# Side-chain swaps in an antibody Fv against a 4Fe-4S ferredoxin-type protein

The target is a 4Fe-4S ferredoxin-type domain-containing protein from Bacteroidota.

Target sequence: MIKKRYILNFPPQSGDKAFTYHLVKEYDIRINILKAEVYPGKRGSLLLELQGKKENIEKGVEYIKSHKITCESLDKRIRWKEEKCIDCGNCTAVCFAGALNMDKQSWELEFDKSKCVVCELCIPACPLNLFEIDFR

Starting Fv, numbered sequentially along each chain (H: heavy, L: light; target residues carry no prefix): VH: QVQLQQSGPGLVKPSQTLSLTCTVAGGSVSNLDSQWSWIRQPAGKGLEWIGRINALGIAYYNPSLKSRVTISVDTSKNQFSLRLSSVTAEDTAVYYCARGEIPFWEPDLGMDVWGKGTTVTVSS VL: AIRMTQSPSSLSASVGDRVTITCQASQDINNELNWYQQKPGKAPKLLIYVADNLETGVPSRFSGSGFGTDFTFTISSLQPEDIATYYCQQSYSRYSTFGQGTKLEIK

A model of the two together, with the target as the first chain:
């Protein structure tokens, strides 16, 4: 059993979400929808977390791709441009995972990447735009 | 106009393996919006679902037969096949292959294309 | 495994009669139930899919309804060519199952 995250991009006029039903039922994959942006007549996107046997996930992704849906594996992380930080602490207010904290002595921002869950709330919270998604 | 053409022996000895093949004509076994199924029917009895497979090898079998059943796909020959091991007289039946549709955007739509059936007798 | 129970097991009716066959699932299967007709010596033929959708080329006298566990198949005006055995089949599970069948005869 493994967990992998994928971003899916749909062409305009994507239909119902029955393909997620087929992934669960036919490919024995558990699905968690982490983010969705779907609008009539526009490109849609989904951020999915798939859990299952490695081979089933690979086959499920092949099934998705066969329908002209882009499906990219996400090993994404948050990148912080530490050298430009002014230690304002605004991002610590939105970081519920506790990855971003102010040091109590120096009053400098600290980022513990091991605690980061890549929720992206820090990106809009930084007035200098020092956080970004880094795909590795 | 998808059609299913069945082939395989009509007589099998007890304890041997029954092997049947279904050839897809007018379509492709590689179509991932399709499921390829085997169903059997003993004389005078009802239909018994054996199992199904898709082109990527994802297969599900009737739990009562699971230990003896293998369904496979050969995309190069546009075929799918049934193997049923250790047969007894209770496996004597007409065997059907069938296509079911599972469109990407819709639920399973039932089995709309059937082979003509192969009568299999298990006898010494 | 989801059991499908058809009623009645056999039925005799006259030409022009309204015929009703029921199918009960052992658990909720939403609307994912199909109906097949099988004439003697022939393969089954799909008549109705997903509870109430008529397959292409099937006469409008055939209909289906139901949701959950209780499903109904109806022939509004029985014709001589409708002599057959009728099967329900659930496609809700990875492990599909058929009802035991209903044999329909003309009086």
């Amino acid at each position: 059993m493994i967990k992998k995250r994928y971003i899916l991009n749909f062409p305009p006029q994507s239909g119902d979400k029955a393909f997620t039903y087929h992934l669960v039922k036919e490919y024995d994959i558990r699905i968690n929808i982490l983010k969705a942006e779907v609008y009539p007549g526009k490109r849609g996107s989904l951020l999915l977390e798939l859990q299952g046997k490695k081979e089933n996930i690979e086959k499920g992704v092949e099934y998705i791709k066969s329908h002209k849906i882009t499906c990219e594996s996400l090993d994404k992380r948050i990148r912080w441009k530490e050298e430009k930080c002014i230690d304002c602490g605004n991002c610590t207010a939105v970081c519920f995972a506790g990855a971003l904290n102010m040091d109590k002595q120096s009053w400098e921002l600290e980022f513990d990447k091991s605690k980061c869950v890549v929720c992206e709330l820090c990106i809009p919270a930084c007035p200098l735009n020092l956080f970004e998604i880094d795909f590795r | 106009q998808v059609q299913l053409q069945q082939s395989g022996p009509g007589l099998v000895k007890p304890s041997q393996t029954l092997s049947l093949t279904c050839t897809v004509a007018g379509g492709s076994v590689s179509n991932l919006d399709s499921q390829w199924s085997w169903i059997r029917q003993p004389a005078g009895k009802g239909l018994e679902w054996i199992g199904r497979i898709n082109a990527l090898g994802i297969a599900y079998y009737n739990p009562s037969l699971k230990s003896r059943v293998t369904i496979s796909v050969d995309t190069s020959k546009n075929q799918f096949s049934l193997r049923l091991s250790s047969v007894t007289a209770e496996d004597t039946a007409v065997y059907y292959c069938a296509r079911g549709e599972i469109p990407f955007w819709e639920p399973d739509l039932g089995m709309d294309v059937w082979g003509k059936g192969t009568t299999v007798t298990v006898s010494s | 495994a989801i059991r499908m129970t058809q009623s009645p097991s056999s039925l005799s009716a006259s030409v022009g009669d309204r015929v009703t066959i029921t199918c009960q699932a052992s658990q909720d299967i939403n609307n994912e139930l199909n109906w097949y007709q099988q004439k003697p010596g022939k393969a089954p033929k799909l008549l109705i899919y997903v509870a109430d959708n008529l397959e292409t080329g099937v006469p409008s006298r055939f209909s289906g309804s139901g949701f959950g566990t209780d499903f109904t198949f109806t022939i509004s005006s029985l014709q001589p060519e409708d002599i057959a055995t009728y099967y329900c089949q659930q496609s809700y599970s990875r492990y599909s199952t058929f009802g035991q069948g209903t044999k329909l005869e003309i009086k």

All structures and binding changes here are computed predictions, not measurements.

## Step 1: H:Q35H

H:Q35, in CDR-H1, hydrogen-bonds to the target's helical residue E26. The swap is classed as affinity-neutral in the prediction, and the starting design stays. The histidine has no steady target contact, so the bond seems dispensable in this background.

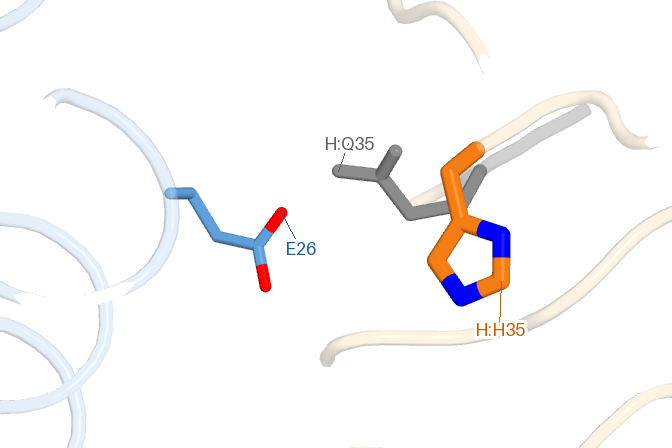
H:Q35H beside E26, with the old side chain gray, the new one orange and target residues blue. In every panel, a dashed line is a polar contact in that particular model; the text goes by what most predictions agree on, which may be fewer bonds.

## Step 2: H:R52I + L:R94F

H:R52, in CDR-H2, forms a salt bridge with E26 and lies near the like-charged K25. L:R94, in CDR-L3, salt-bridges D28, packs against K25 and D28, and hydrogen-bonds to the V24 and K25 backbone.

Introduced together, the swaps are predicted to impair binding severely. No reliable bound arrangement emerges. Hydrophobic side chains cannot replace salt bridges, a likely cause, though neither swap is tested alone.

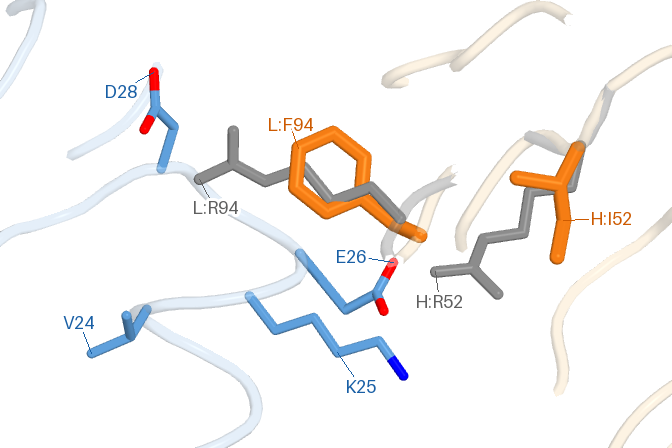
L:R94F + H:R52I laid onto the earlier design's pose, with V24, K25, E26 and D28.

## Step 3: H:F104L + H:P107V

In CDR-H3, H:F104 rests against F19, Y63, I64, H67 and I69 and shares a backbone hydrogen bond with F19. H:P107 only grazes A18 and H22. In silico, the pair should raise affinity, and this becomes the best design so far.

H:L104 packs against F19, H22, Y63 and H67, its backbone bonding to Y63, while H:V107 meets K17 and Y21. H:W105 gains backbone bonds with D16 and K17, and H:D33 bonds to Y63, although the H:Q35–E26 and H:P103–H22 bonds go. A smaller side chain and release from proline's constraint may together let CDR-H3 settle along the target's loop.

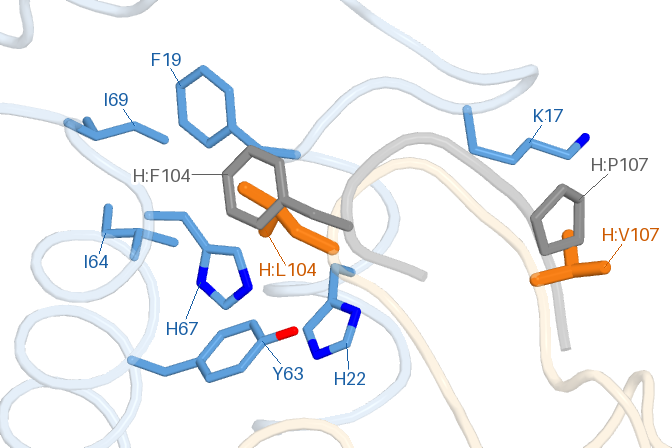
H:F104L + H:P107V with K17, F19, H22, Y63, I64, H67 and I69.

## Step 4: H:V107I

H:V107 lies against K17 and Y21. With isoleucine there, modelled binding weakens, and valine stays. H:I107 keeps K17 but loses Y21, and the H:L104–H22, H:W105–S14 and L:E32–Y21 contacts also disappear. The extra methylene probably nudges a closely fitted loop out of place.

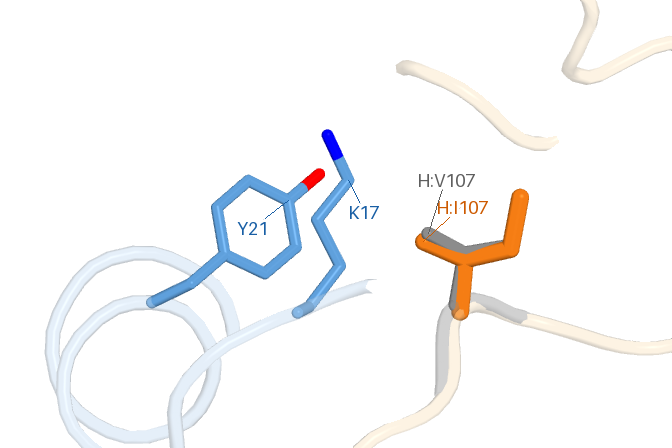
H:V107I with K17 and Y21.

## Step 5: H:D33T + H:I102P

H:D33, in CDR-H1, hydrogen-bonds to Y63 and H67. H:I102, in CDR-H3, touches H22 and E26 and bonds to Y63 through its backbone.

The predicted classification is strongly affinity-reducing, and the pair is dropped. The complex cannot be modelled with confidence. Threonine may fail to replace the carboxylate, or proline, which has no backbone NH, may distort the loop.

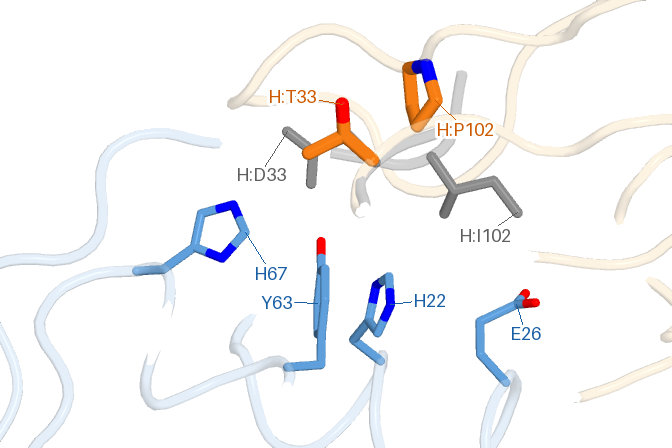
H:I102P + H:D33T laid onto the earlier design's pose, with H22, E26, Y63 and H67.

## Step 6: H:L32S + H:L104F

H:L32, in CDR-H1, leans on Y63, and H:L104 contacts F19, H22, Y63 and H67. In this binder, the swaps are expected to impair binding greatly, so both leucines stay. The placement on the target becomes uncertain. Serine offers Y63 little hydrophobic surface, and phenylalanine may undo part of the fit from step 3.

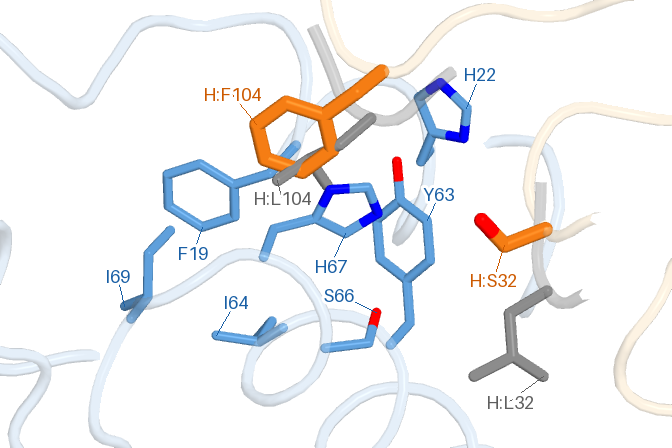
H:L104F + H:L32S with F19, H22, Y63, I64, S66, H67 and I69.

## Step 7: L:Y92W

L:Y92, in CDR-L3, hydrogen-bonds to K25 through its backbone. By computation, tryptophan should lower affinity, and it is not kept.

The K25 bond survives. H:L104 loses its packing against H22, while the backbones of H:P103, H:L104 and H:E106 gain bonds to that histidine. These mixed changes do not clearly explain the decline.

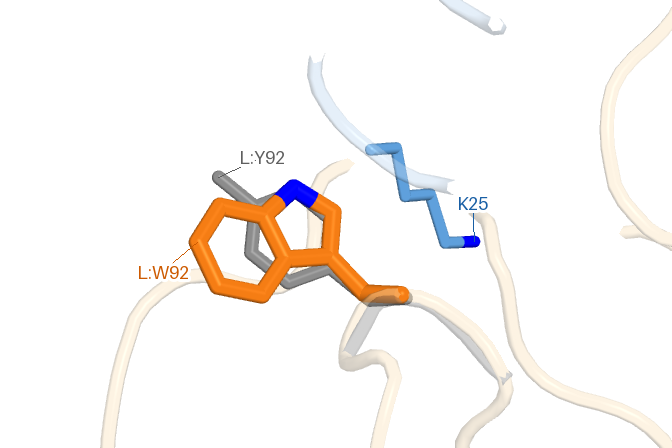
L:Y92W beside K25.

## Step 8: H:N31D + H:E101D + H:I102T + H:L109Q

H:I102 touches H22, E26 and Y63. H:N31 in CDR-H1, and H:E101 and H:L109 in CDR-H3, have no lasting target contact. When these swaps are applied, predicted binding strengthens, and all carry forward into the best design so far.

H:T102 only brushes H22 and Y63, and the other new residues stay off the target. E26 gains hydrogen bonds from H:Q35 and H:N54 and packing from H:I58. H:D33 and H:L104 lose their bonds to Y63, and H:L104 its packing with H22. A smaller residue at H:102 may let others close around E26, but no single swap can be credited.

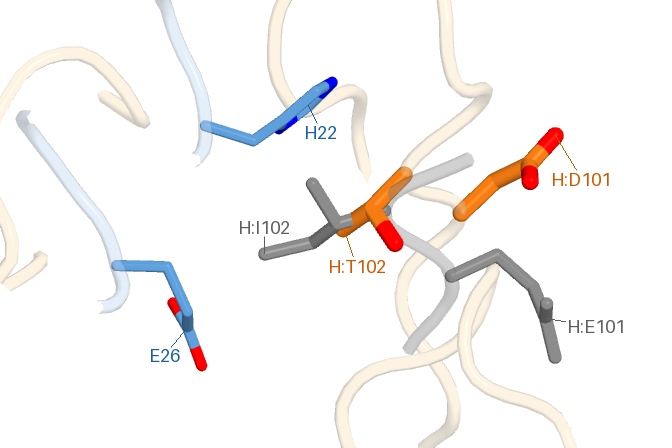
H:I102T + H:E101D with H22 and E26.

## Step 9: H:L32P + H:Q35E

H:L32 packs against Y63, and H:Q35 again bonds to E26. The pair is classed as sharply affinity-reducing in the model and is set aside.

H:P32 shifts to S66 and H67, and H:E35 puts a negative charge beside E26. H:W105 loses S14, G15 and its D16 bond, despite added packing elsewhere against Y63 and Y21. Charge repulsion is a plausible cause, and proline may also reshape CDR-H1.

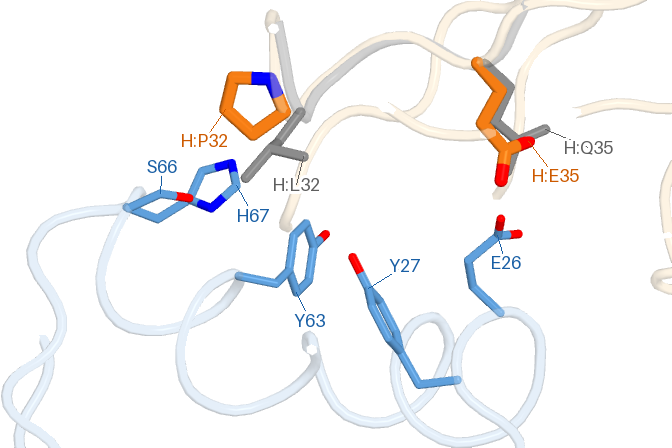
H:L32P + H:Q35E with E26, Y27, Y63, S66 and H67.

## Step 10: H:Q35H

The swap from step 1 now meets the altered loops, with H:Q35 bonded to E26. Introduced here, it is predicted to impair binding heavily, and glutamine stays.

Histidine again finds no stable contact, and this time H:D108 also loses its hydrogen bond to H22. The revised CDR-H3 may depend more on glutamine, so a neutral result need not transfer between backgrounds.

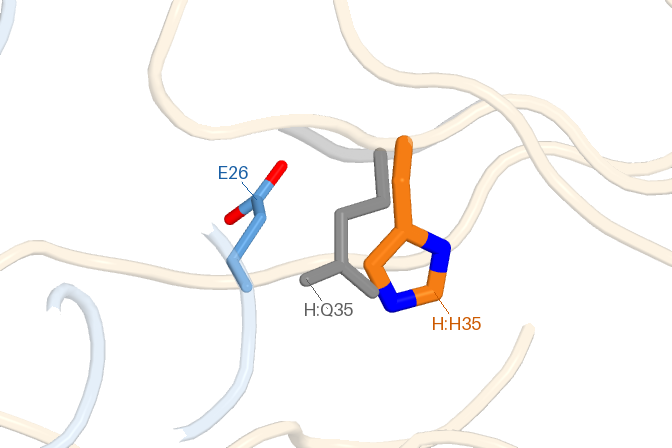
H:Q35H beside E26.

## Step 11: H:L32A + H:L104F + H:W105F + H:D108P

H:L32 touches Y63, and H:L104 touches F19, Y63, H67 and I69. H:W105 covers F10, Q13, S14, G15, A18 and F19, with backbone bonds to D16 and K17. H:D108, also in CDR-H3, bonds to Y21 and H22 and salt-bridges K25, close to the like-charged E26.

In silico, affinity should fall steeply, and none of these swaps is kept. No dependable complex is found. Losing tryptophan's broad ring and aspartate's charge could each be costly, but the effects cannot be separated.

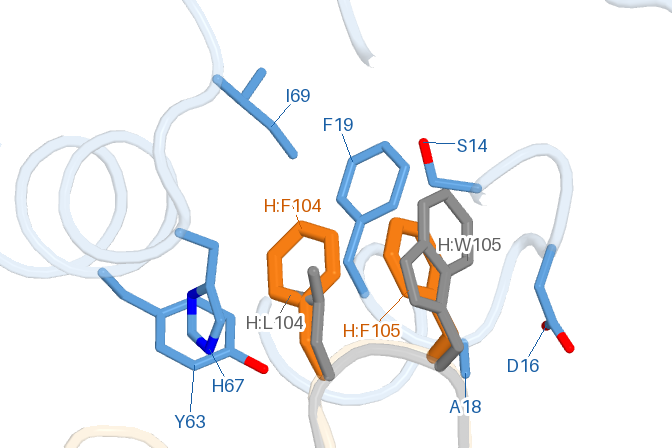
H:W105F + H:L104F with S14, D16, A18, F19, Y63, H67 and I69.

## Step 12: H:L32V + H:L56I + H:E106D + H:D108G

H:L32 meets Y63. H:L56, in CDR-H2, packs against Y27, K59 and E62, its backbone bonding to K59. H:E106 touches G15 and bonds to H22 and the backbone of the like-charged D16. H:D108 engages Y21, H22 and K25.

With these swaps, modelled binding weakens drastically, and the best design so far stands. The binding geometry is unresolved. Glycine cannot form the K25 salt bridge, a likely cost, though the subtler changes in shape may contribute.

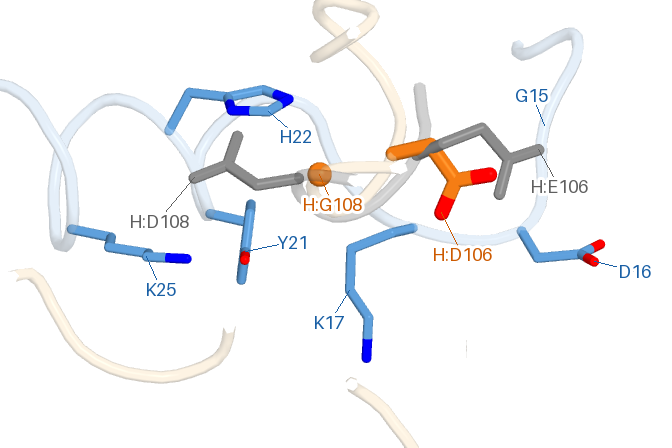
H:E106D + H:D108G laid onto the earlier design's pose, with G15, D16, K17, Y21, H22 and K25.

## Step 13: H:D112S

H:D112, near the end of CDR-H3, makes no steady target contact. The predicted classification is affinity-enhancing, and serine joins the best design so far. It does not engage the target either, so contacts do not explain the gain. Removing a charge might affect the loop's conformation.

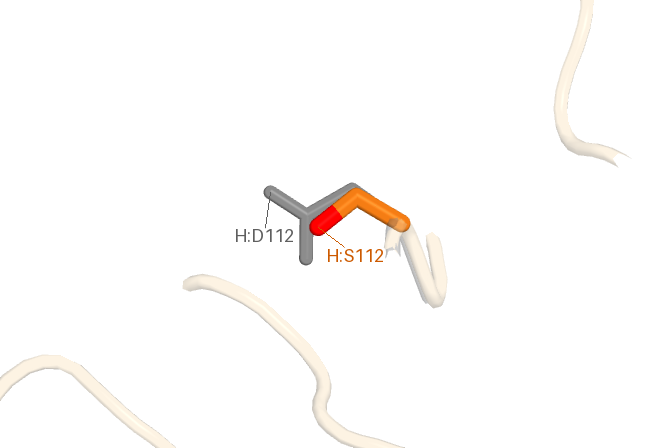
H:D112S, with no target residue close enough to be drawn.

## Step 14: H:N54D + H:L104F + L:Y92R + L:S93D

H:N54, in CDR-H2, hydrogen-bonds to E26 and Y27. H:L104 packs against F19, Y63 and H67, with a backbone bond to H22. L:Y92 bonds to K25, which L:S93 only skims. Once introduced, the swaps are expected to impair binding greatly, and they are discarded.

H:D54 keeps Y27 but faces E26 with a like charge. L:R92 loses the K25 bond, and L:D93 stays marginal. H:F104 regains its F19 backbone bond, while H:W105 loses its bonds to D16 and K17. Both repulsion and a shifted CDR-H3 are plausible causes.

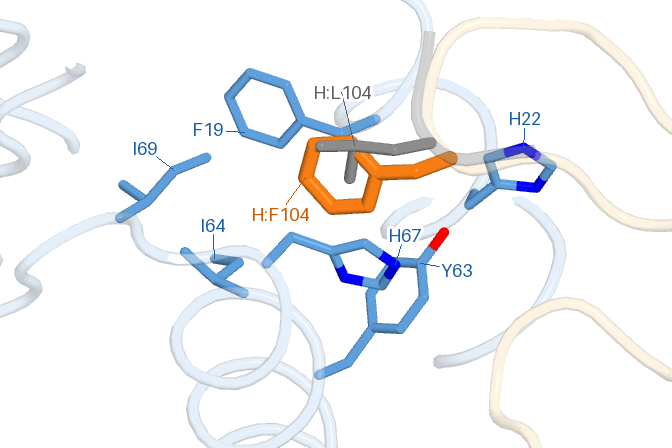
H:L104F with F19, H22, Y63, I64, H67 and I69.

## Step 15: H:D33E + H:I58F

H:D33 bonds to H67, and H:I58, in CDR-H2, sits against E26, Y27 and K59. The calculation says affinity should drop substantially, so neither swap stays.

H:E33 still bonds to H67 and now packs against it, while H:F58 trades E26 for N56. H:T102 gains a bond to H22, but H:L104 loses its own, and H:W105 loses those to D16 and K17. The larger side chains may displace the binder enough to disturb CDR-H3.

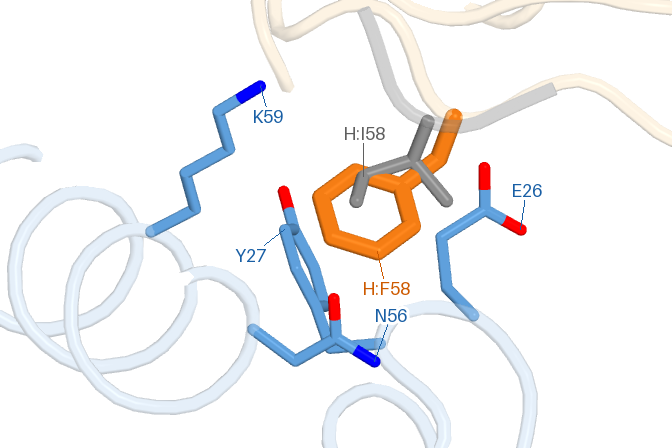
H:I58F with E26, Y27, N56 and K59.

## Step 16: H:I58Y + H:L104S

H:I58 contacts E26, Y27 and K59, while H:L104 lies against F19, Y63 and H67 and bonds to H22. When both are replaced, predicted binding weakens severely, and the pair is rejected. No convincing docked structure results. Serine probably leaves the aromatic patch underfilled, and tyrosine may be too bulky at H:58.

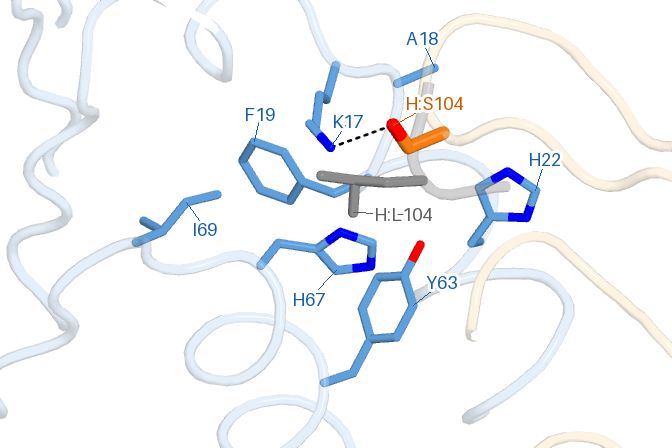
H:L104S with K17, A18, F19, H22, Y63, H67 and I69.

## Step 17: H:Y60F + H:D101E + H:L104F + H:V107P

H:Y60, in CDR-H2, packs against E26 and bonds to its backbone. H:D101 is off the target, H:L104 meets F19, H22, Y63 and H67, and H:V107 touches K17 and Y21. The set is classed as strongly affinity-reducing in the prediction and is not adopted.

H:F60 keeps its packing but lacks the bonding hydroxyl, and H:E101 remains out of contact. H:F104 bonds to F19 again, H:P107 loses K17, and H:W105 loses its backbone bonds to D16 and K17. Reversing step 3 probably undoes that loop fit.

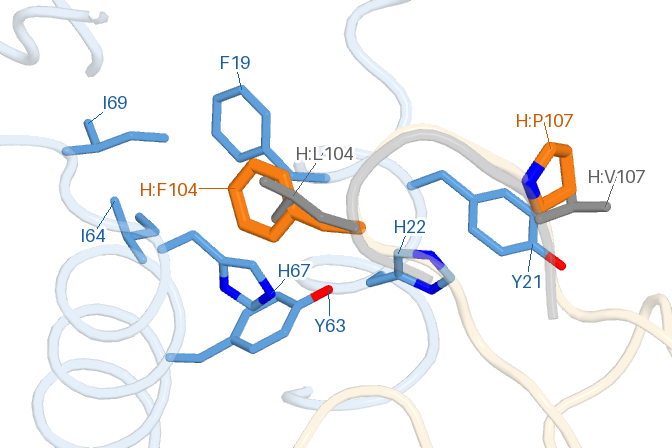
H:L104F + H:V107P with F19, Y21, H22, Y63, I64, H67 and I69.

## The final design

The overall best comes from step 13 and carries H:N31D + H:E101D + H:I102T + H:F104L + H:P107V + H:L109Q + H:D112S. Its predicted binding is far better than the start's, with moderate confidence in the modelled interface.

Final sequence: VH: QVQLQQSGPGLVKPSQTLSLTCTVAGGSVSDLDSQWSWIRQPAGKGLEWIGRINALGIAYYNPSLKSRVTISVDTSKNQFSLRLSSVTAEDTAVYYCARGDTPLWEVDQGMSVWGKGTTVTVSS VL: AIRMTQSPSSLSASVGDRVTITCQASQDINNELNWYQQKPGKAPKLLIYVADNLETGVPSRFSGSGFGTDFTFTISSLQPEDIATYYCQQSYSRYSTFGQGTKLEIK

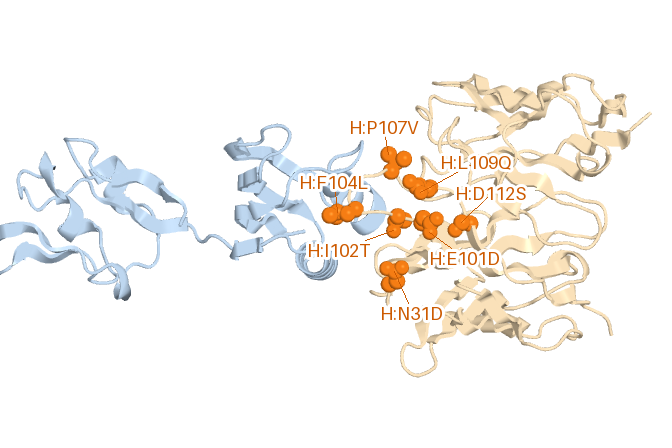
The whole final complex, with the target pale blue, the binder pale orange and side chains that differ from the start as orange spheres.

## What this target wants

The predictions favor a CDR-H3 fitted closely to the target's F10–H22 stretch. H:L104 offers a medium aliphatic side chain to F19, Y63 and H67, H:W105 adds a broad ring and backbone bonds to D16 and K17, and H:V107 suits K17 and Y21 better than isoleucine.

They also favor complementary charges, with H:D108 at K25, H:R52 at E26 and L:R94 at D28. Neutral hydrogen-bonding groups at H:Q35, H:N54 and H:Y60 surround E26. Aliphatic H:L32, H:L56 and H:I58 cover the neighboring helical surface, and H:D33 bonds to H67. Away from direct contact, the model prefers serine to aspartate at H:112.

The predictions disfavor acids at H:35 or H:54, aromatics at H:58, phenylalanine or serine at H:104, tryptophan at L:92, and removal of the salt bridges. Most of these appear only in combined swaps, so their individual costs remain inferences.